Designing a minibinder against an Htaa domain-containing protein

A tryptophan sits at the end of a largely hydrophobic strand in our target, an Htaa domain-containing protein from Streptosporangiaceae. The starting design, an 88-residue minibinder, pairs its second strand with that target strand and its first strand with another, while its second helix reaches toward the same site. All structures and binding effects described here come from computational prediction, not from laboratory measurement.

The target sequence, which may be one domain of the protein: MAWSAPGLFVVTQLAVFTNTLTTLNWGAEDHKFAFWTASATPNYGTDTAYGSAPWNSGESSGAGYSTGGPLLLGTTMTHVSGSIKFDADNIELADSTITAEGGVGYADALSNQLLFGVWFGELLETQDGLFLITWDSLGIALQDLTPA

The starting binder sequence: NRIRFPSKEIWLVNVEESDEEESLEEFRREGLEQFEEEVKGFPPEVRERARRRLNRILDRLIERLKGKPKKYRLKLKVVKEQEVNPNQ

Folding the sequences together gives this model.
């Protein structure tokens, strides 16, 4: 199996809507973003947490990367023109030697619940170099809620 | 209703030893040339924003390399993942 698409994780979304995760705030907490090759690929319908299968084995490793991934900082959840925008600061691994084709954002302060997955489009690597992910001005994920 | 995943850019900036001696000025010029090739299919405003980011990256790299008598060459890759709209 290989990475093929970004997504949000249904188990976490449902738990928020049913008040099972009443303390989860996507936009007020610092989260983490962990890197993976095809060693793990997302099932957005069933996967639950970083540290639970398949997210308990095969995480990327290398110079400039610590297990669990960099902090996902500056997270926001805001209303933009009838849509809910989830956004964050860029992810930057300076002076890294790492290989990855995707990653998962997760709430490490709240049971490592999976928030979202991002496919990088291909297997990418650095050798003592900068691995930088920049999000669009419309954020990481955008939920369009009002009629067009 | 729909969930969109806007496009994103992934930058991979490596510095390699070169067979040829390069000044830091040549290093910057080469980096800009690689950039223009990597982004030639992007919309103009996206290219301009990315060019400003590249110049900031180059400033940091040149400062790191200043005073080192090595031959270096920049290897740049920029991947732009297309926006994903599952319901379109």
């Amino acid at each position: 199996m290989a990475w093929s698409a970004p997504g949000l994780f249904v188990v976490t979304q449902l738990a928020v809507f049913t008040n099972t995760l009443t303390t989860l705030n996507w936009g007020a907490e610092d989260h983490k973003f962990a890197f993976w090759t095809a060693s793990a690929t997302p099932n957005y319908g069933t996967d639950t947490a970083y540290g639970s299968a398949p997210w308990n084995s095969g995480e990327s490793s290398g110079a400039g990367y610590s297990t669990g991934g960099p902090l996902l900082l500056g997270t926001t959840m805001t209303h933009v023109s009838g849509s809910i925008k989830f956004d964050a600061d860029n992810i930057e691994l300076a002076d890294s030697t790492i290989t990855a084709e995707g990653g998962v954002g997760y709430a490490d302060a709240l049971s490592n619940q999976l928030l979202f997955g991002v496919w990088f489009g291909e297997l990418l690597e650095t050798q003592d170099g900068l691995f930088l992910i920049t999000w669009d001005s419309l954020g990481i994920a955008l939920q369009d809620l009002t009629p067009a | 209703n729909r969930i969109r995943f806007p496009s994103k850019e992934i930058w991979l900036v490596n510095v390699e030893e070169s067979d040829e001696e390069e000044s830091l000025e040549e290093f910057r010029r080469e980096g800009l040339e690689q950039f223009e090739e990597e982004v030639k299919g992007f919309p103009p405003e996206v290219r301009e924003r990315a060019r400003r980011r590249l110049n900031r990256i180059l400033d940091r790299l040149i400062e790191r390399l200043k005073g080192k008598p090595k031959k270096y060459r920049l290897k740049l890759k920029v991947v732009k993942e297309q926006e994903v709209n599952p319901n379109q």

Every substitution is made in the binder. Each design is built from, and compared with, the best one so far, called the working design.

We begin with p.Val13Pro/p.Ile57Val and its predicted consequence for complex formation: a large loss. Binder Val13, in the second strand, shares a backbone hydrogen bond with target Leu130, and both it and helical Ile57 lie against that leucine. The variant cannot be placed reliably. Proline lacks an amide hydrogen and could disrupt strand pairing, although the two substitutions are not tested separately.

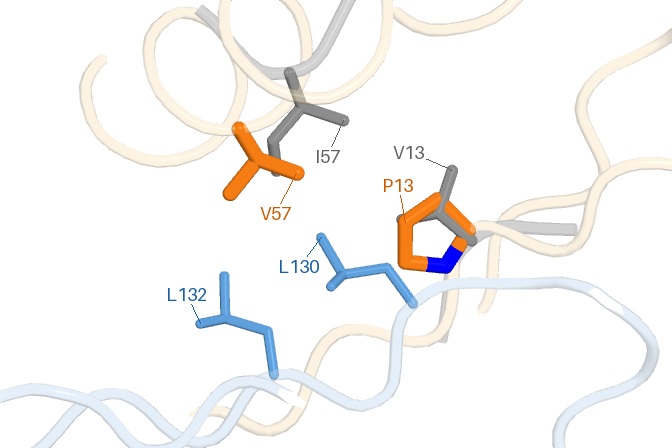
The p.Val13Pro/p.Ile57Val substitutions near target Leu130 and Leu132, with old side chains gray, new ones orange and target residues blue. Dashes in these pictures mark polar contacts in a single prediction; only those that persist from model to model count as bonds in the text.

In models of the complex, the p.Arg2Lys variant binds about as favorably as the working design. Lysine keeps this first-strand position's backbone hydrogen bond and packing with target Asp144 but loses the salt bridge, which therefore seems dispensable. Arg2 stays.

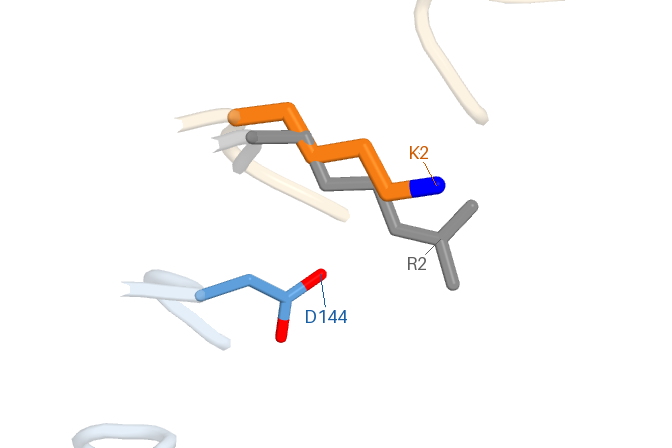
The p.Arg2Lys substitution beside target Asp144.

Once p.Phe5Asp/p.Glu81Ile is made, the predicted interaction is weakened. The ring of binder Phe5, in the first strand, rests against target Pro6, Gly7, Leu8 and Ala141. Aspartate makes no lasting contact, plausibly because a charge suits this nonpolar patch poorly. Ile81, in a binder loop, settles against target Phe120, which glutamate only grazes, but the pair is dropped.

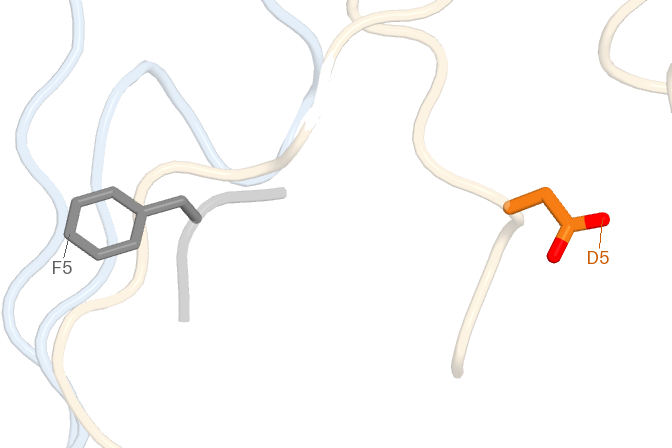
The p.Phe5Asp substitution, with the old binder laid onto the new pose.

For p.Phe5Arg/p.Ile10Trp, the computed consequence is a large loss of binding, and no trustworthy arrangement emerges. Binder Ile10, in the second strand, normally nestles among target Phe120, Leu124, Phe131 and Ile133. Tryptophan may be too bulky there, while arginine brings charge to the patch that Phe5 covers. Either or both could be responsible.

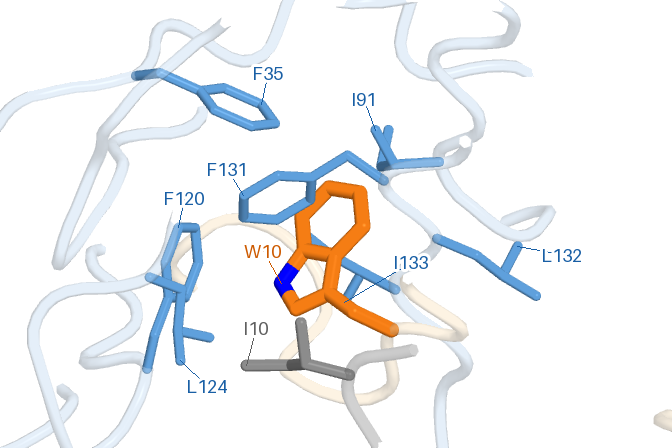
The p.Ile10Trp substitution laid onto the earlier design's pose, among target residues including Phe120, Leu124, Phe131 and Ile133.

The p.Asn14Leu/p.Glu81Asp variant is modelled to bind about as well as the working design. In the binder's second strand, leucine trades a hydrogen bond to the backbone of target Gln127 for packing against Thr126 and Gln127, perhaps an even exchange. Binder position 81 remains peripheral, and neither substitution is kept.

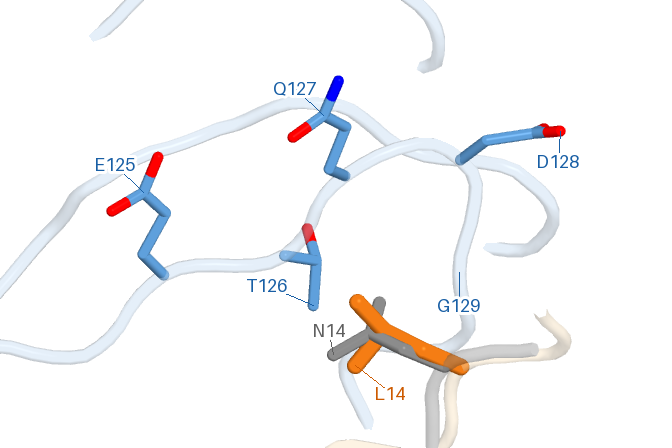
The p.Asn14Leu substitution beside target Glu125 through Gly129.

With p.Phe5Asn/p.Glu9Lys in place, the predicted interaction is severely undermined, and the binder's placement becomes uncertain. Asparagine removes the Phe5 ring, while lysine reverses the charge at a second-strand position whose backbone bonds to target Thr134. Losing the ring is a plausible cause, but is not isolated.

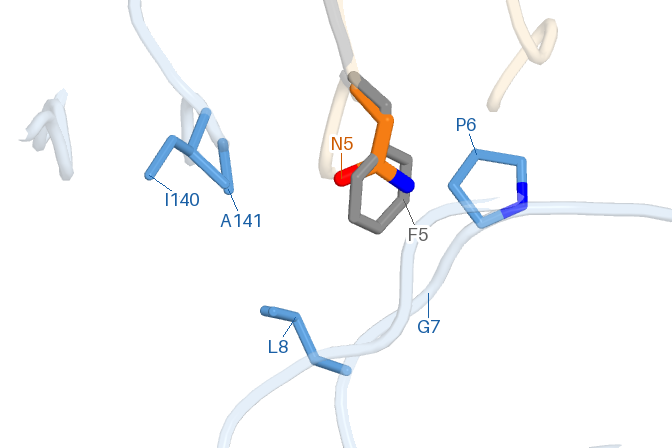
The p.Phe5Asn substitution near target Pro6, Gly7, Leu8, Ile140 and Ala141.

Next comes p.Asn14Met, and its predicted consequence for binding is a gain. Methionine gives up asparagine's hydrogen bond and lies along target Thr126, Gln127 and Gly129. Its flexible, unbranched side chain may follow this surface better than leucine's does. This becomes the working design.

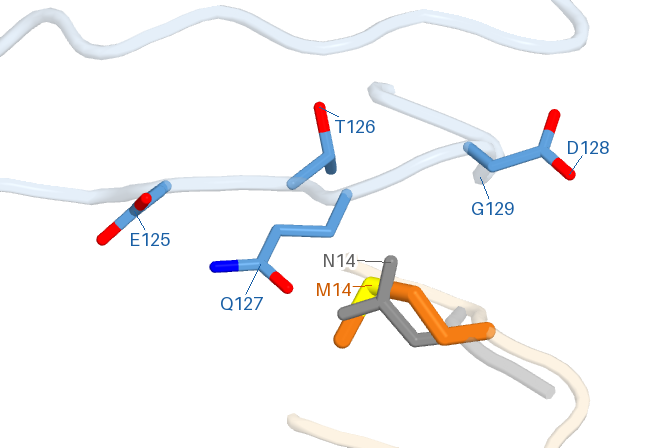
The p.Asn14Met substitution beside target Glu125 through Gly129.

In the modelled complex, p.Arg4Phe/p.Ser7His binds far less favorably than the working design. In the binder's first strand, phenylalanine preserves the backbone bond and packing with target Leu142 but cannot replace arginine's salt bridge to Asp144. In the following loop, histidine loses serine's hydrogen bonds to target Asp136. Both polar losses probably contribute, and new packing between binder Lys8 and target Phe120 does not rescue the design.

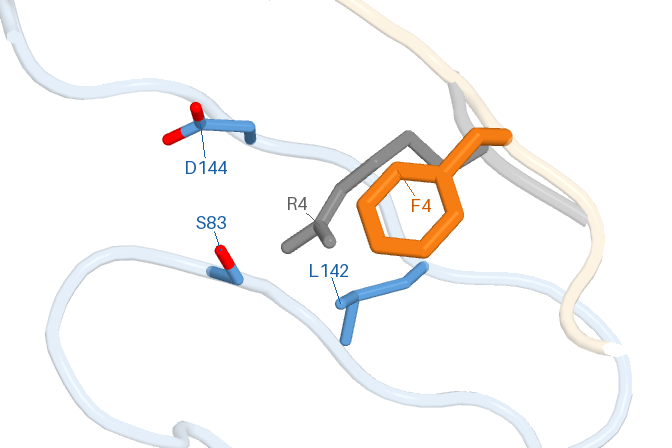
The p.Arg4Phe substitution near target Ser83, Leu142 and Asp144.

Making p.Arg4Asn/p.Trp11Met greatly weakens the computed interaction. Asparagine loses the bridge to target Asp144 and only brushes Leu142. Binder Trp11 normally pairs with and leans on target Leu132, whereas methionine bonds through its backbone to Thr134 as the binder shifts. This suggests that one or both original side chains help keep the strands in register.

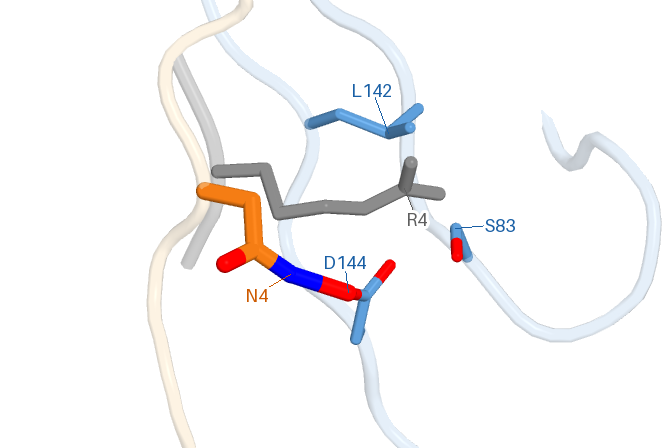
The p.Arg4Asn substitution near target Ser83, Leu142 and Asp144.

The expected effect of p.Phe5Ser/p.Lys77Phe on complex formation is a large loss. Serine offers little nonpolar surface in place of the ring, and phenylalanine cannot reproduce the salt bridge from Lys77, in the binder's third strand, to target Glu122. With no dependable structure for the variant, both explanations remain tentative.

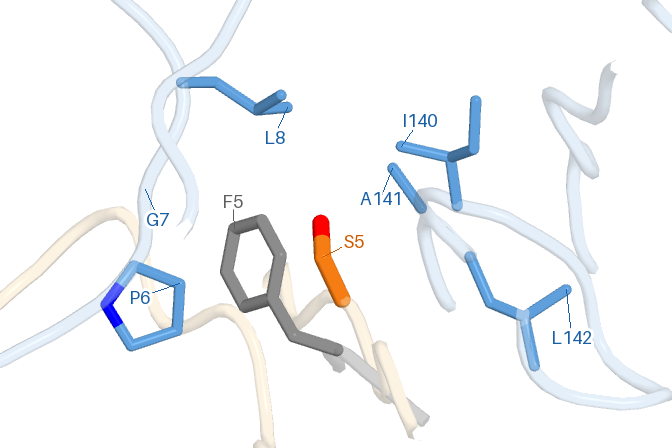
The p.Phe5Ser substitution near target Pro6 through Leu8 and Ile140 through Leu142.

The p.Met14Asp variant is predicted to bind about as favorably as the working design. Aspartate still touches target Thr126 and Gln127, loses Gly129, and restores the hydrogen bond to the Gln127 backbone. Hydrophobicity alone therefore seems not to explain this position, and the contacts do not fully account for its preferences. Met14 stays.

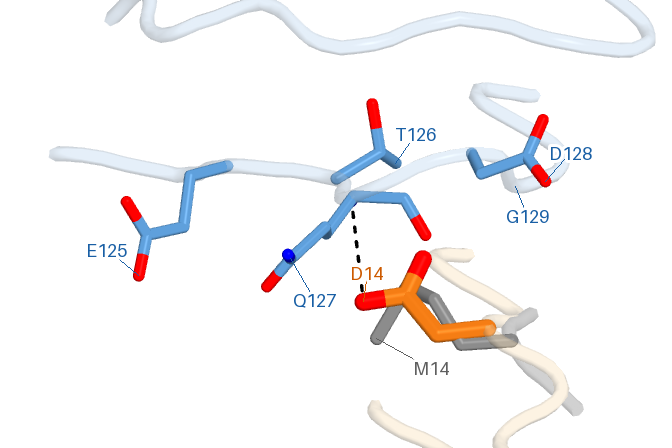
The p.Met14Asp substitution beside target Glu125 through Gly129.

Once p.Lys8Gln/p.Glu9Ile is made, the predicted interaction is greatly strengthened. In the binder's second strand, glutamine keeps lysine's hydrogen bond to the target Trp119 backbone and its contact with Trp135, though not with Val118. Isoleucine keeps the backbone bonds to target Thr134. Elsewhere a few contacts lapse, but binder Trp11 gains a hydrogen bond to target Thr134, and binder Arg49 gains a salt bridge to target Asp136. Isoleucine favors strands, and removing glutamate may ease repulsion near that aspartate, although neither substitution can be credited alone. Both join Met14 in the working design.

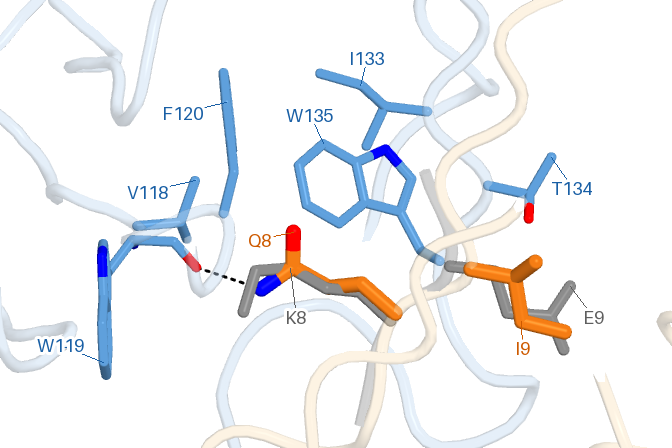
The p.Lys8Gln/p.Glu9Ile substitutions near target Val118 through Phe120 and Ile133 through Trp135.

For p.Val13Phe, the modelled consequence is a large loss of binding. Phenylalanine retains valine's backbone bond and packing with target Leu130, while binder Arg53 loses touch with target Thr134. The larger ring might disturb the binder's helix, but the contacts do not explain so large an effect.

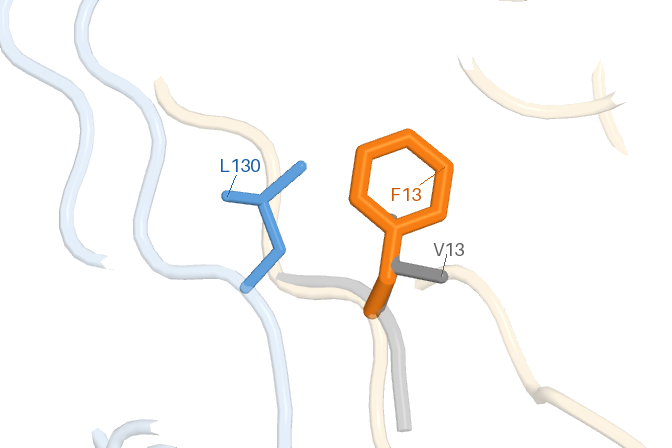
The p.Val13Phe substitution beside target Leu130.

In the computed complex, p.Asn1Tyr binds about as well as the working design. Either side chain rests on target Leu145, suggesting that the binder's terminus gains little from a ring. Asn1 stays.

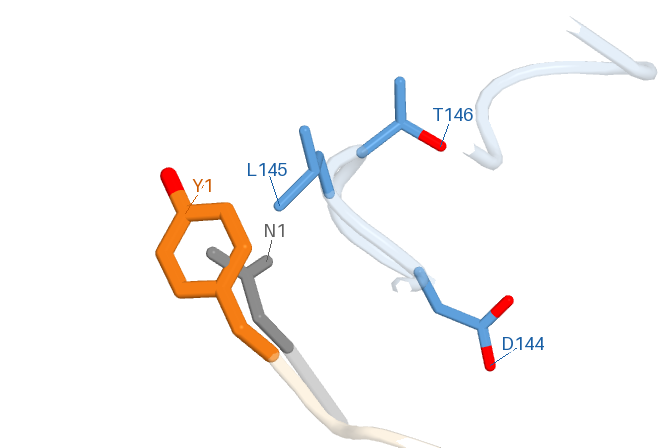
The p.Asn1Tyr substitution near target Asp144, Leu145 and Thr146.

After p.Lys77Ser, the predicted interaction is essentially preserved. Serine loses lysine's contacts with target Gly121 and Glu122, including the salt bridge, but still touches Leu124 and adds a hydrogen bond to the Phe120 backbone. The bridge appears replaceable, though the working design keeps Lys77.

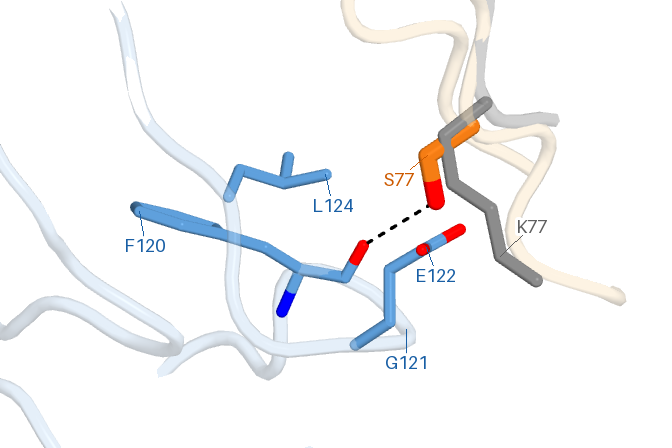
The p.Lys77Ser substitution near target Phe120, Gly121, Glu122 and Leu124.

The predicted consequence of p.Arg49Leu for complex formation is a large loss. From the binder's second helix, arginine lies against target Asp136 and Leu138 and pairs its charge with the aspartate, whereas leucine holds no stable contact. Binder Ser7 also loses a hydrogen bond to that aspartate, and binder Arg53 loses its packing against target Thr134 and Trp135. Arg49 thus appears to anchor the helix, and it stays.

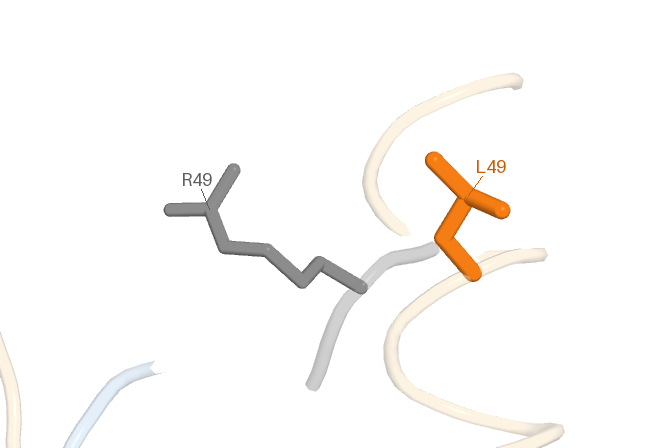
The p.Arg49Leu substitution, with the old binder laid onto the new pose.

The best design overall carries p.Lys8Gln/p.Glu9Ile/p.Asn14Met. It is predicted to bind far better than the starting design, and its interface is modelled with confidence.

Its sequence is: NRIRFPSQIIWLVMVEESDEEESLEEFRREGLEQFEEEVKGFPPEVRERARRRLNRILDRLIERLKGKPKKYRLKLKVVKEQEVNPNQ

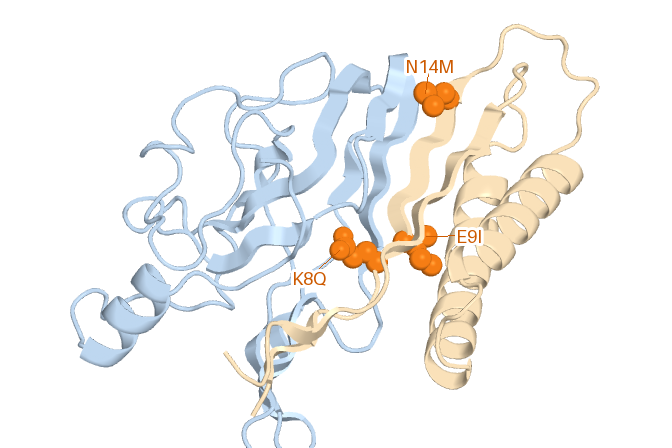
The whole final complex, with the target pale blue, the binder pale orange and side chains that differ from the start as orange spheres.

The predictions favor a binder that pairs two strands with the target: binder positions 2 and 4 with target Asp144 and Leu142, and positions 9, 11 and 13 with target Thr134, Leu132 and Leu130. Nonpolar packing comes from a ring at binder position 5, isoleucine at 10 and tryptophan at 11, though these are tested only in paired substitutions. Position 13 favors compact valine over phenylalanine, and probably over proline. Uncharged glutamine and isoleucine are favored together at 8 and 9, while methionine or aspartate serves at 14.

Around this core, the predictions favor partners for the target's aspartates, most clearly binder Arg49 for Asp136, and probably also binder Ser7 for Asp136 and Arg4 for Asp144. Binder positions 1, 2 and 77 each tolerate the single substitution tried. The changes to avoid are polar or charged side chains at 5, extra bulk at 13 and perhaps 10, proline within the paired strand, and removal of the side chains at 4, 7 and 49 that hold those aspartates.